# Side-chain swaps in a minibinder against a PemK/MazF toxin

The target is a type II toxin-antitoxin system PemK/MazF family toxin from Enterococcaceae.

Target sequence: MNQNVRSNKEFSRGDIFMMNPNPTKGHEQGNYRPFIVLSEELQKFSPHMLQVAPITSQRKGYPLHVELQTLNHNVGGLVLTEHTRTIDVMAYSVSFKVIDEATTECILECKKIIDSF

Starting binder sequence: QTIDLDDFTLPVGKKGETELKRLVVTLDYTDKNGEEQTVTALRNVEIAEDATEDDLFDAGMTVVDRLMDILRAESGAEGKVVVNSFAFEVLNQ

Every structure and outcome here comes from prediction, and none from experiment.

## Step 1: M68H

Binder M68, on the helix, packs against target N74. The predicted outcome of M68H is a loss of affinity. Histidine only grazes N74, and binder R72 loses its hydrogen bond to the backbone of target H73. A rigid, polar ring probably fits here less well than flexible methionine. The starting design stays.

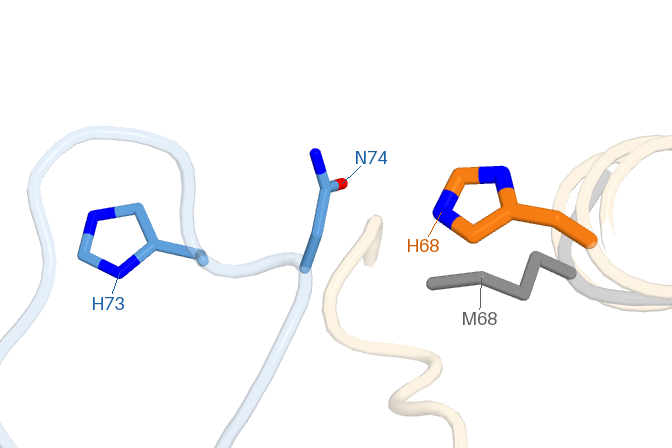
M68H near target H73 and N74, with the old side chain gray, the new one orange and target residues blue. Dashes in these pictures mark polar contacts in a single prediction; the text follows the consensus of the predictions, so the two can differ.

## Step 2: L56T, V81H and V83I

Binder L56 and V81 lightly touch target Y32 and H73, respectively. V83, on the binder's fifth strand, packs against target M18 and forms a backbone hydrogen bond with target N74. These swaps produce much weaker predicted binding. No reliable bound arrangement emerges, so the cause cannot be traced, and all three are dropped.

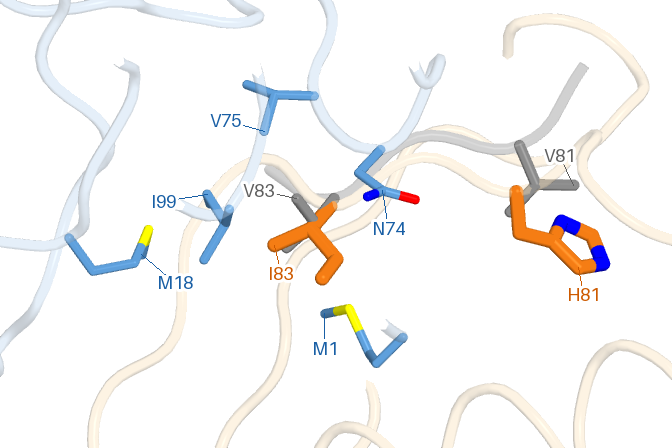
V83I and V81H with target M1, M18, N74, V75 and I99.

## Step 3: L56G, F57L and V90I

On the binder's helix, L56 grazes target Y32 and F57 packs against target M18 and K97. V90 has no lasting contact. Predicted affinity after these swaps is about unchanged. G56 loses touch with the target, L57 rests on target S95, I90 brushes target Q29, and binder D58 loses its salt bridge to target K97. These contacts appear dispensable, unless the changes offset one another. The swaps are not kept.

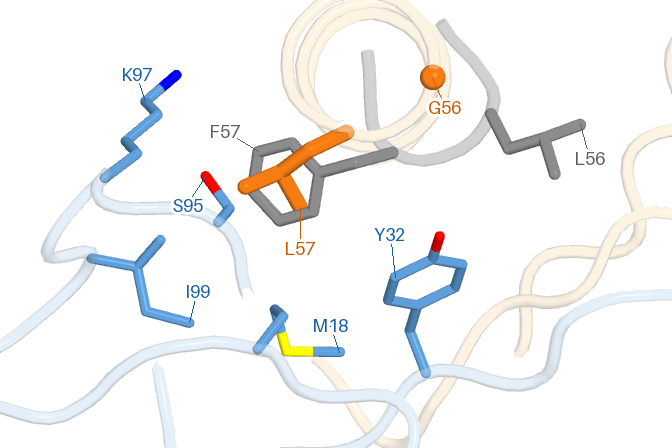
F57L and L56G with target M18, Y32, S95, K97 and I99.

## Step 4: K21R, R72F and S85T

Binder K21 lightly touches target H27, E28 and Q29, and S85 grazes target M18, Y32 and R33. Binder R72 hydrogen-bonds to the backbone of target H73. The predicted outcome is a large loss of affinity. Phenylalanine cannot supply arginine's hydrogen bond, but without a dependable model of the complex, no single swap can be blamed. The starting design stays.

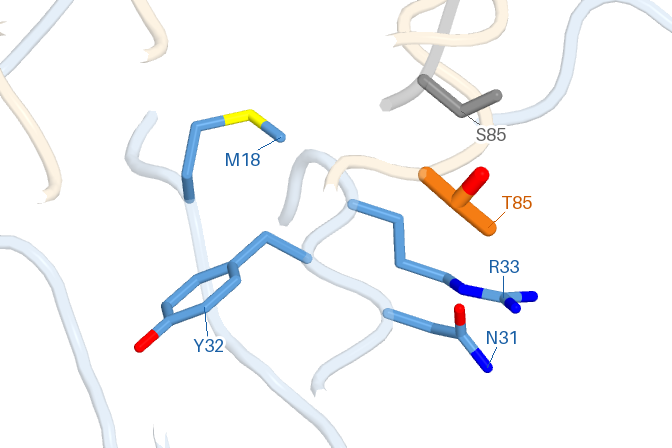
S85T with target M18, N31, Y32 and R33.

## Step 5: D54A, V82S and E89K

Binder D54 brushes target V94 and S95. On the fifth strand, V82 packs against target N74, V75 and G76, and E89 against target Q29. Together the swaps produce tighter predicted binding, and this becomes the best design so far.

A54 grazes V94, S82 packs only on V75, and K89 brushes target N31. Binder F57 gains target V94 and binder M61 gains target M18, while F57 and D58 lose target K97. The helix may sit better, but no swap can be credited individually.

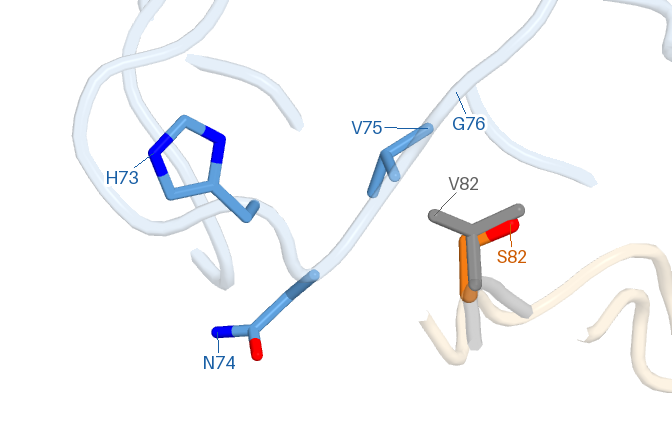
V82S with target H73, N74, V75 and G76.

## Step 6: V81F, F86D and A87P

Binder V81 grazes target H73 and N74, and A87 packs on target N31. Binder F86 packs against target M18 and Y32 and pairs its backbone with Y32. Predicted affinity after these swaps is greatly reduced, with no credible complex. Aspartate would put a charge against nonpolar surface, and proline, lacking a backbone NH, suits strands poorly. Either could contribute, and the set is discarded.

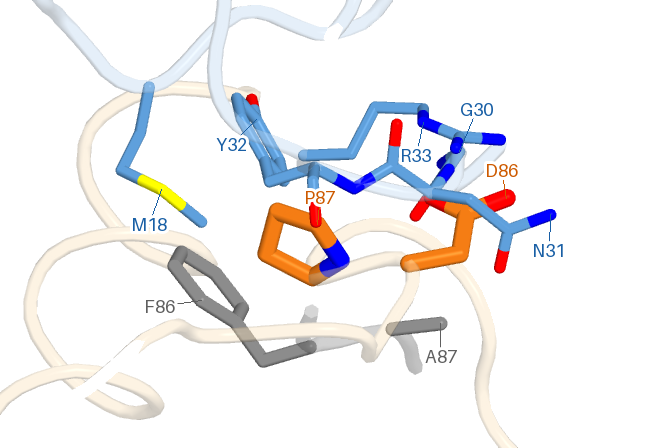
F86D and A87P, laid onto the earlier design's pose, with target M18, G30, N31, Y32 and R33.

## Step 7: D28N, F86H and A87E

Binder D28 hydrogen-bonds to target S57, while F86 lies against target M18 and Y32, and A87 against target N31. The predicted outcome is a loss of affinity, so the swaps are dropped.

H86 and E87 keep their predecessors' contacts, but N28 lets go of S57. Among other shifts, binder E53 moves its hydrogen bond from target Y32 to S93, and binder R72 loses its bond to target H73. Histidine may preserve the ring's fit while offering less hydrophobic surface, although its effect is not isolated.

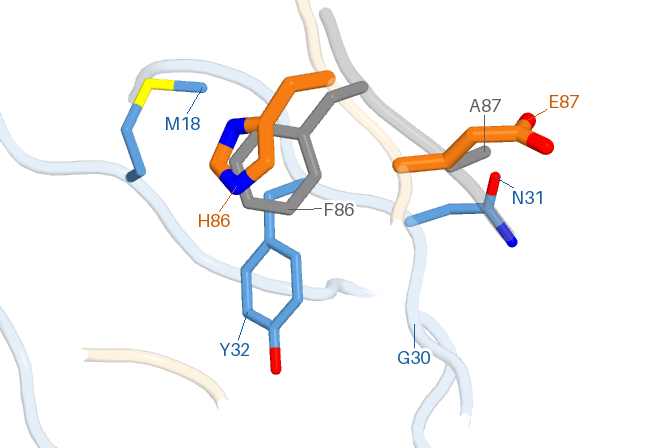
F86H and A87E with target M18, G30, N31 and Y32.

## Step 8: K21H, D28K and V83W

Binder K21 brushes target Q29, D28 bonds to target S57, and V83 packs on target M18 while pairing with N74. These swaps produce much weaker predicted binding and no trustworthy placement of the binder. Tryptophan may be too bulky for position 83, though the charge reversal at 28 or the change at 21 could also matter. None is kept.

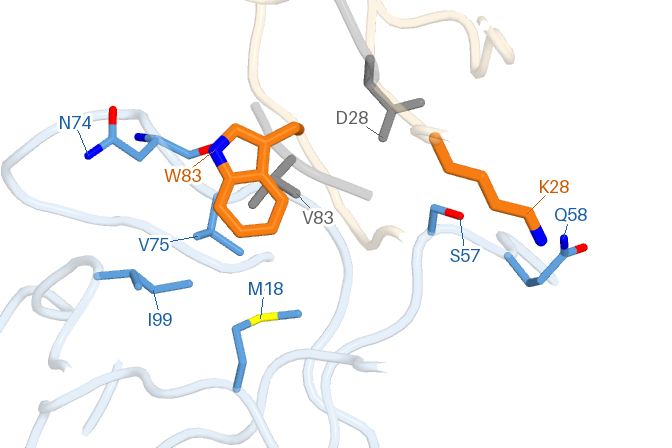
V83W and D28K with target M18, S57, Q58, N74, V75 and I99.

## Step 9: K21G, V83E and F86N

Binder K21 has only its light contact with target Q29, whereas V83 and F86 both cover target M18. Predicted affinity after the swaps is greatly reduced, and the model finds no convincing complex. Making both side chains polar plausibly removes the hydrophobic cover over M18, and glycine may also loosen the binder's third strand. The set is dropped.

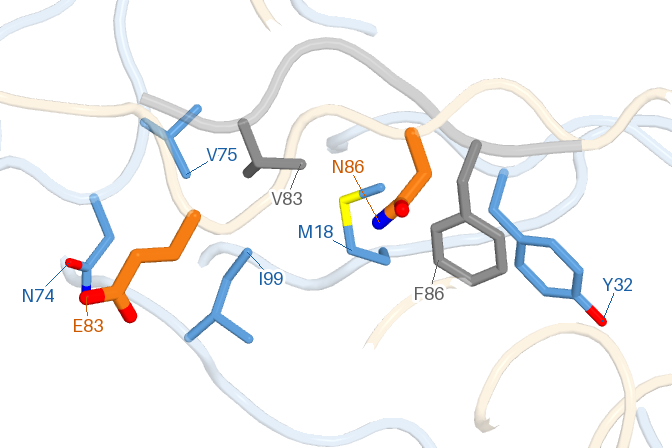
F86N and V83E, laid onto the earlier design's pose, with target M18, Y32, N74, V75 and I99.

## Step 10: S82L

Binder S82, introduced in step 5, packs against target V75. The predicted outcome of S82L is a gain of affinity, making this the best design so far.

Leucine reaches target H73 and N74 as well as V75, probably covering this loop more fully than serine can. Elsewhere, binder K21 forms a salt bridge with target E28, binder E53 packs on target H27, and binder E36 replaces D28 in bonding to target S57. Binder M61 loses target M18.

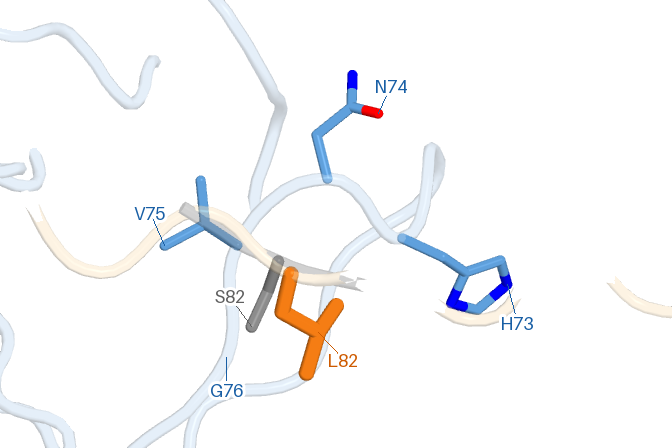
S82L with target H73, N74, V75 and G76.

## Step 11: T30Q, F57T and V81S

Binder F57 now packs against target M18, Y32, S95 and K97. T30 grazes target S57, and V81 grazes target H73 and N74. These swaps produce much weaker predicted binding and are discarded.

The binder shifts on the target. T57 retains only M18, Q30 makes no lasting contact, and S81 brushes H73. Threonine may be too short to brace the helix, though the other swaps could share responsibility.

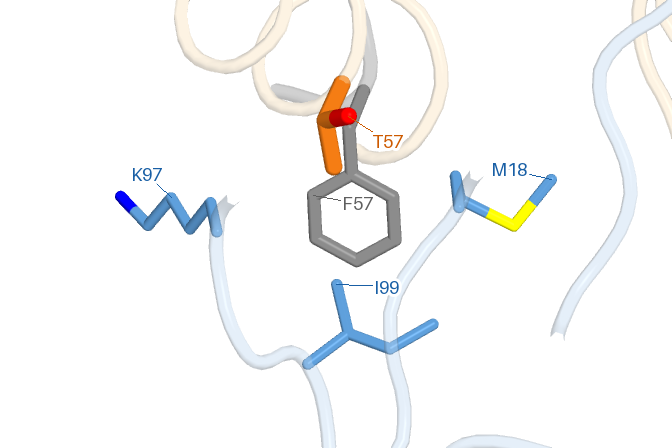
F57T, with the old binder laid onto the new pose, beside target M18, K97 and I99.

## Step 12: E53T, F57Y and F86N

Binder E53 hydrogen-bonds to target Y32 and packs on target H27 and V94. Binder F57 and F86 both contact target M18 and Y32. Predicted affinity after these swaps is greatly reduced, and none is kept.

T53 only brushes target S93. Y57 hydrogen-bonds to Y32 and packs on Y32 and V94, but leaves M18. N86 keeps its backbone bond to Y32 but loses its packing, suggesting that strand pairing needs side-chain support.

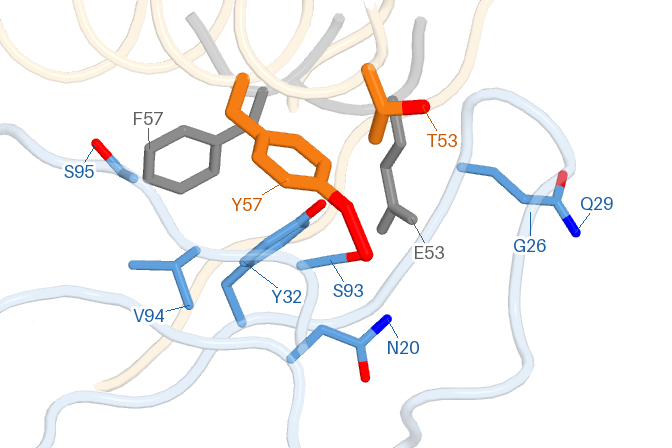
F57Y and E53T with target N20, G26, Q29, Y32, S93, V94 and S95.

## Step 13: F57M

Binder F57 rests on target M18, Y32, S95 and K97. The predicted outcome of F57M is essentially no change in affinity. Methionine packs on target M18, Y32 and V94, and binder M61 regains M18. A sizeable nonpolar side chain seems sufficient here, with no need for a ring. The step 10 design stays.

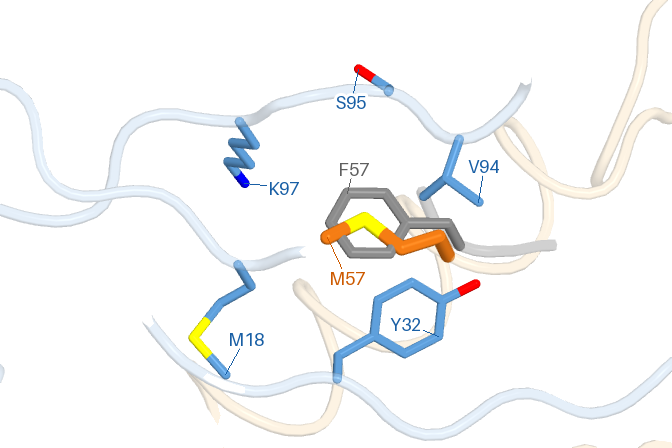
F57M with target M18, Y32, V94, S95 and K97.

## Step 14: E36A

Binder E36, on the fourth strand, hydrogen-bonds to target S57 and Q58. E36A leaves predicted binding practically unaltered. Alanine makes no lasting contact, so those bonds seem to add little, perhaps because water serves equally well as a partner. The swap is not kept.

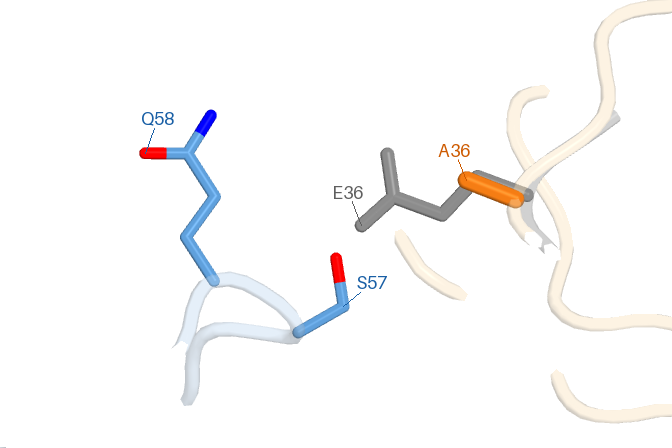
E36A with target S57 and Q58.

## Step 15: F57M, D58E and V83L

Binder F57 contacts target M18, Y32, S95 and K97. D58 hydrogen-bonds to target S95 and again forms a salt bridge with K97, while V83 packs on M18 and pairs with target N74. Predicted affinity after these swaps is improved, giving a new best design so far.

M57 packs on Y32 and S95, E58 bonds to the backbone of target F96, and L83 keeps valine's contacts. Binder E53 gains a hydrogen bond to target N20. Since F57M alone was neutral, the gain probably involves glutamate's longer reach, leucine's fit against M18, or the swaps acting together.

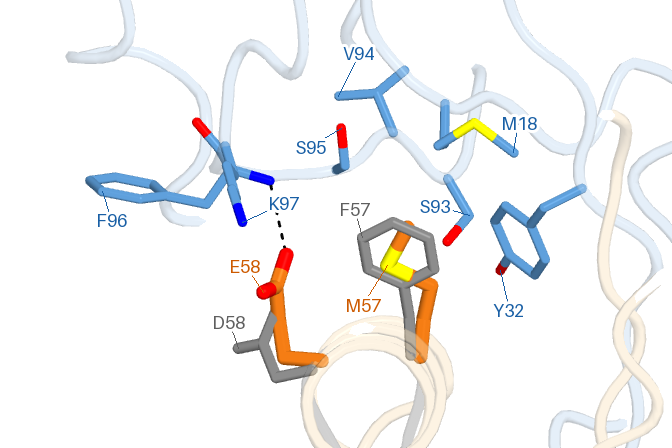
F57M and D58E with target M18, Y32, S93, V94, S95, F96 and K97.

## Step 16: R43K, A54D and L56F

Binder R43 has no lasting target contact, A54 grazes target R6 and S93, and L56 packs on target H27. The predicted outcome is little change in affinity. K43 stays clear of the target, D54 brushes S93, and F56 reaches both H27 and target E28. Binder E53 loses its hydrogen bonds to target N20 and Y32, which may offset the added packing. The step 15 design stays.

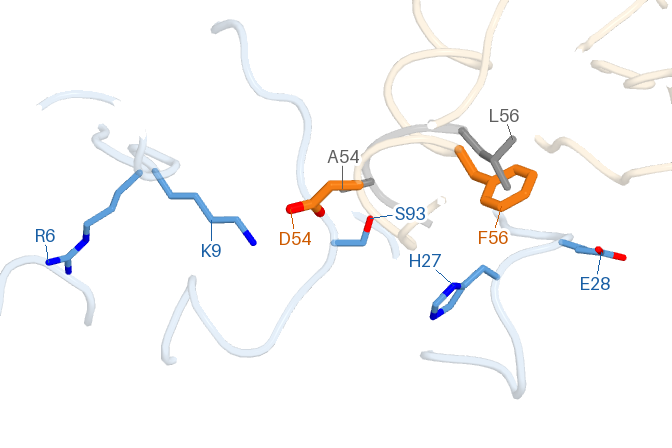
L56F and A54D with target R6, K9, H27, E28 and S93.

## Step 17: E53N, E58T and R72K

On the binder's helix, E53 hydrogen-bonds to target N20 and Y32, E58 to the backbone of target F96, and R72 to target N74. These swaps produce much weaker predicted binding and are dropped.

N53 packs on target V94, T58 loses contact, and K72 only grazes N74. The salt bridge from binder K21 to target E28 also disappears. The shorter side chains probably fail to reach their partners, loosening the helix along its length.

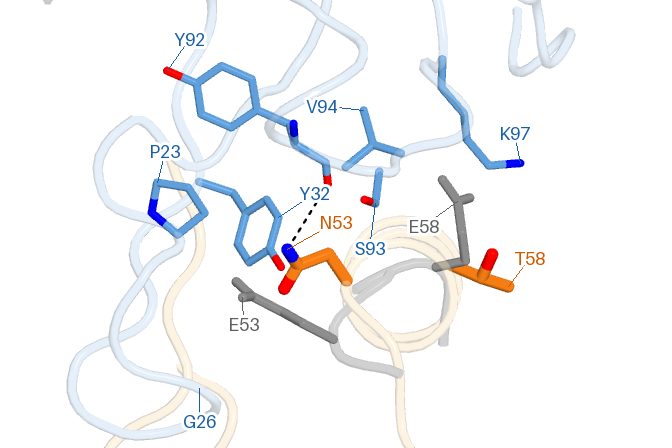
E53N and E58T with target P23, G26, Y32, Y92, S93, V94 and K97.

## Step 18: A87S

Binder A87 packs against target N31. Predicted affinity after A87S is about unchanged. Serine makes the same contact, and its hydroxyl apparently adds nothing useful. Alanine is retained.

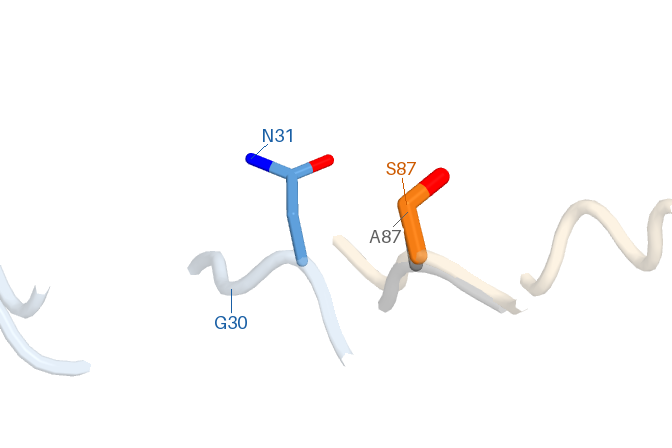
A87S with target G30 and N31.

## Step 19: E53Y, A54L and A87P

Binder E53 bonds to target N20 and Y32 and packs on H27 and S93. Binder A54 brushes target R6 and S93, and A87 rests on target N31. The predicted outcome is a large loss of affinity, with no reliable bound structure. Proline may disturb the strand, as suspected in step 6, or the bulkier helix residues may crowd the target. None is kept.

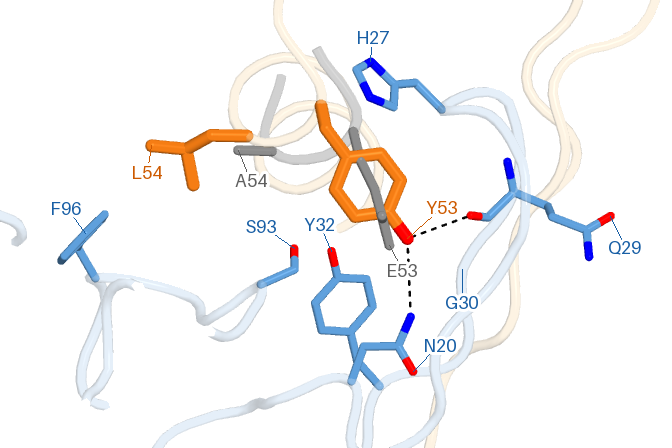
E53Y and A54L with target N20, H27, Q29, G30, Y32, S93 and F96.

## The final design

The best design overall comes from step 15 and carries D54A, F57M, D58E, V82L (by way of serine), V83L and E89K. Its interface is modelled with confidence, and it is predicted to bind much more tightly than the starting design.

Final binder sequence: QTIDLDDFTLPVGKKGETELKRLVVTLDYTDKNGEEQTVTALRNVEIAEDATEADLMEAGMTVVDRLMDILRAESGAEGKVLLNSFAFKVLNQ

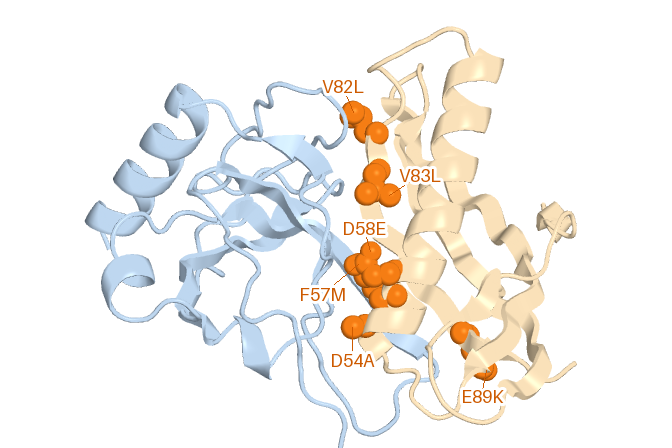
The final complex, with the target pale blue, the binder pale orange and side chains that differ from the start as orange spheres.

## What this target wants

The predictions favor a binder strand that pairs with the target's backbone, with binder residues 83, 86, 88 and 90 meeting target N74, Y32, G30 and E28, respectively. They favor nonpolar side chains along it: leucine at 82 against the target's H73–V75 loop, leucine or valine at 83 against M18, and phenylalanine at 86 over M18 and Y32. Phenylalanine at 88 also packs broadly but is never varied. Alanine and serine both serve at 87.

On the binder's helix, they favor a sizeable nonpolar residue at 57, such as methionine or phenylalanine, and methionine over histidine at 68. Long polar side chains, E53, E58 and R72, appear useful as a group. The hydrogen bonds from binder E36 seem expendable.

The predictions disfavor polar residues at 86, charge or great bulk at 83, proline at 87, threonine at 57, and shortening the helix's polar side chains together. These warnings come from combined swaps, so each is less certain than the single-swap evidence for leucine over serine at 82.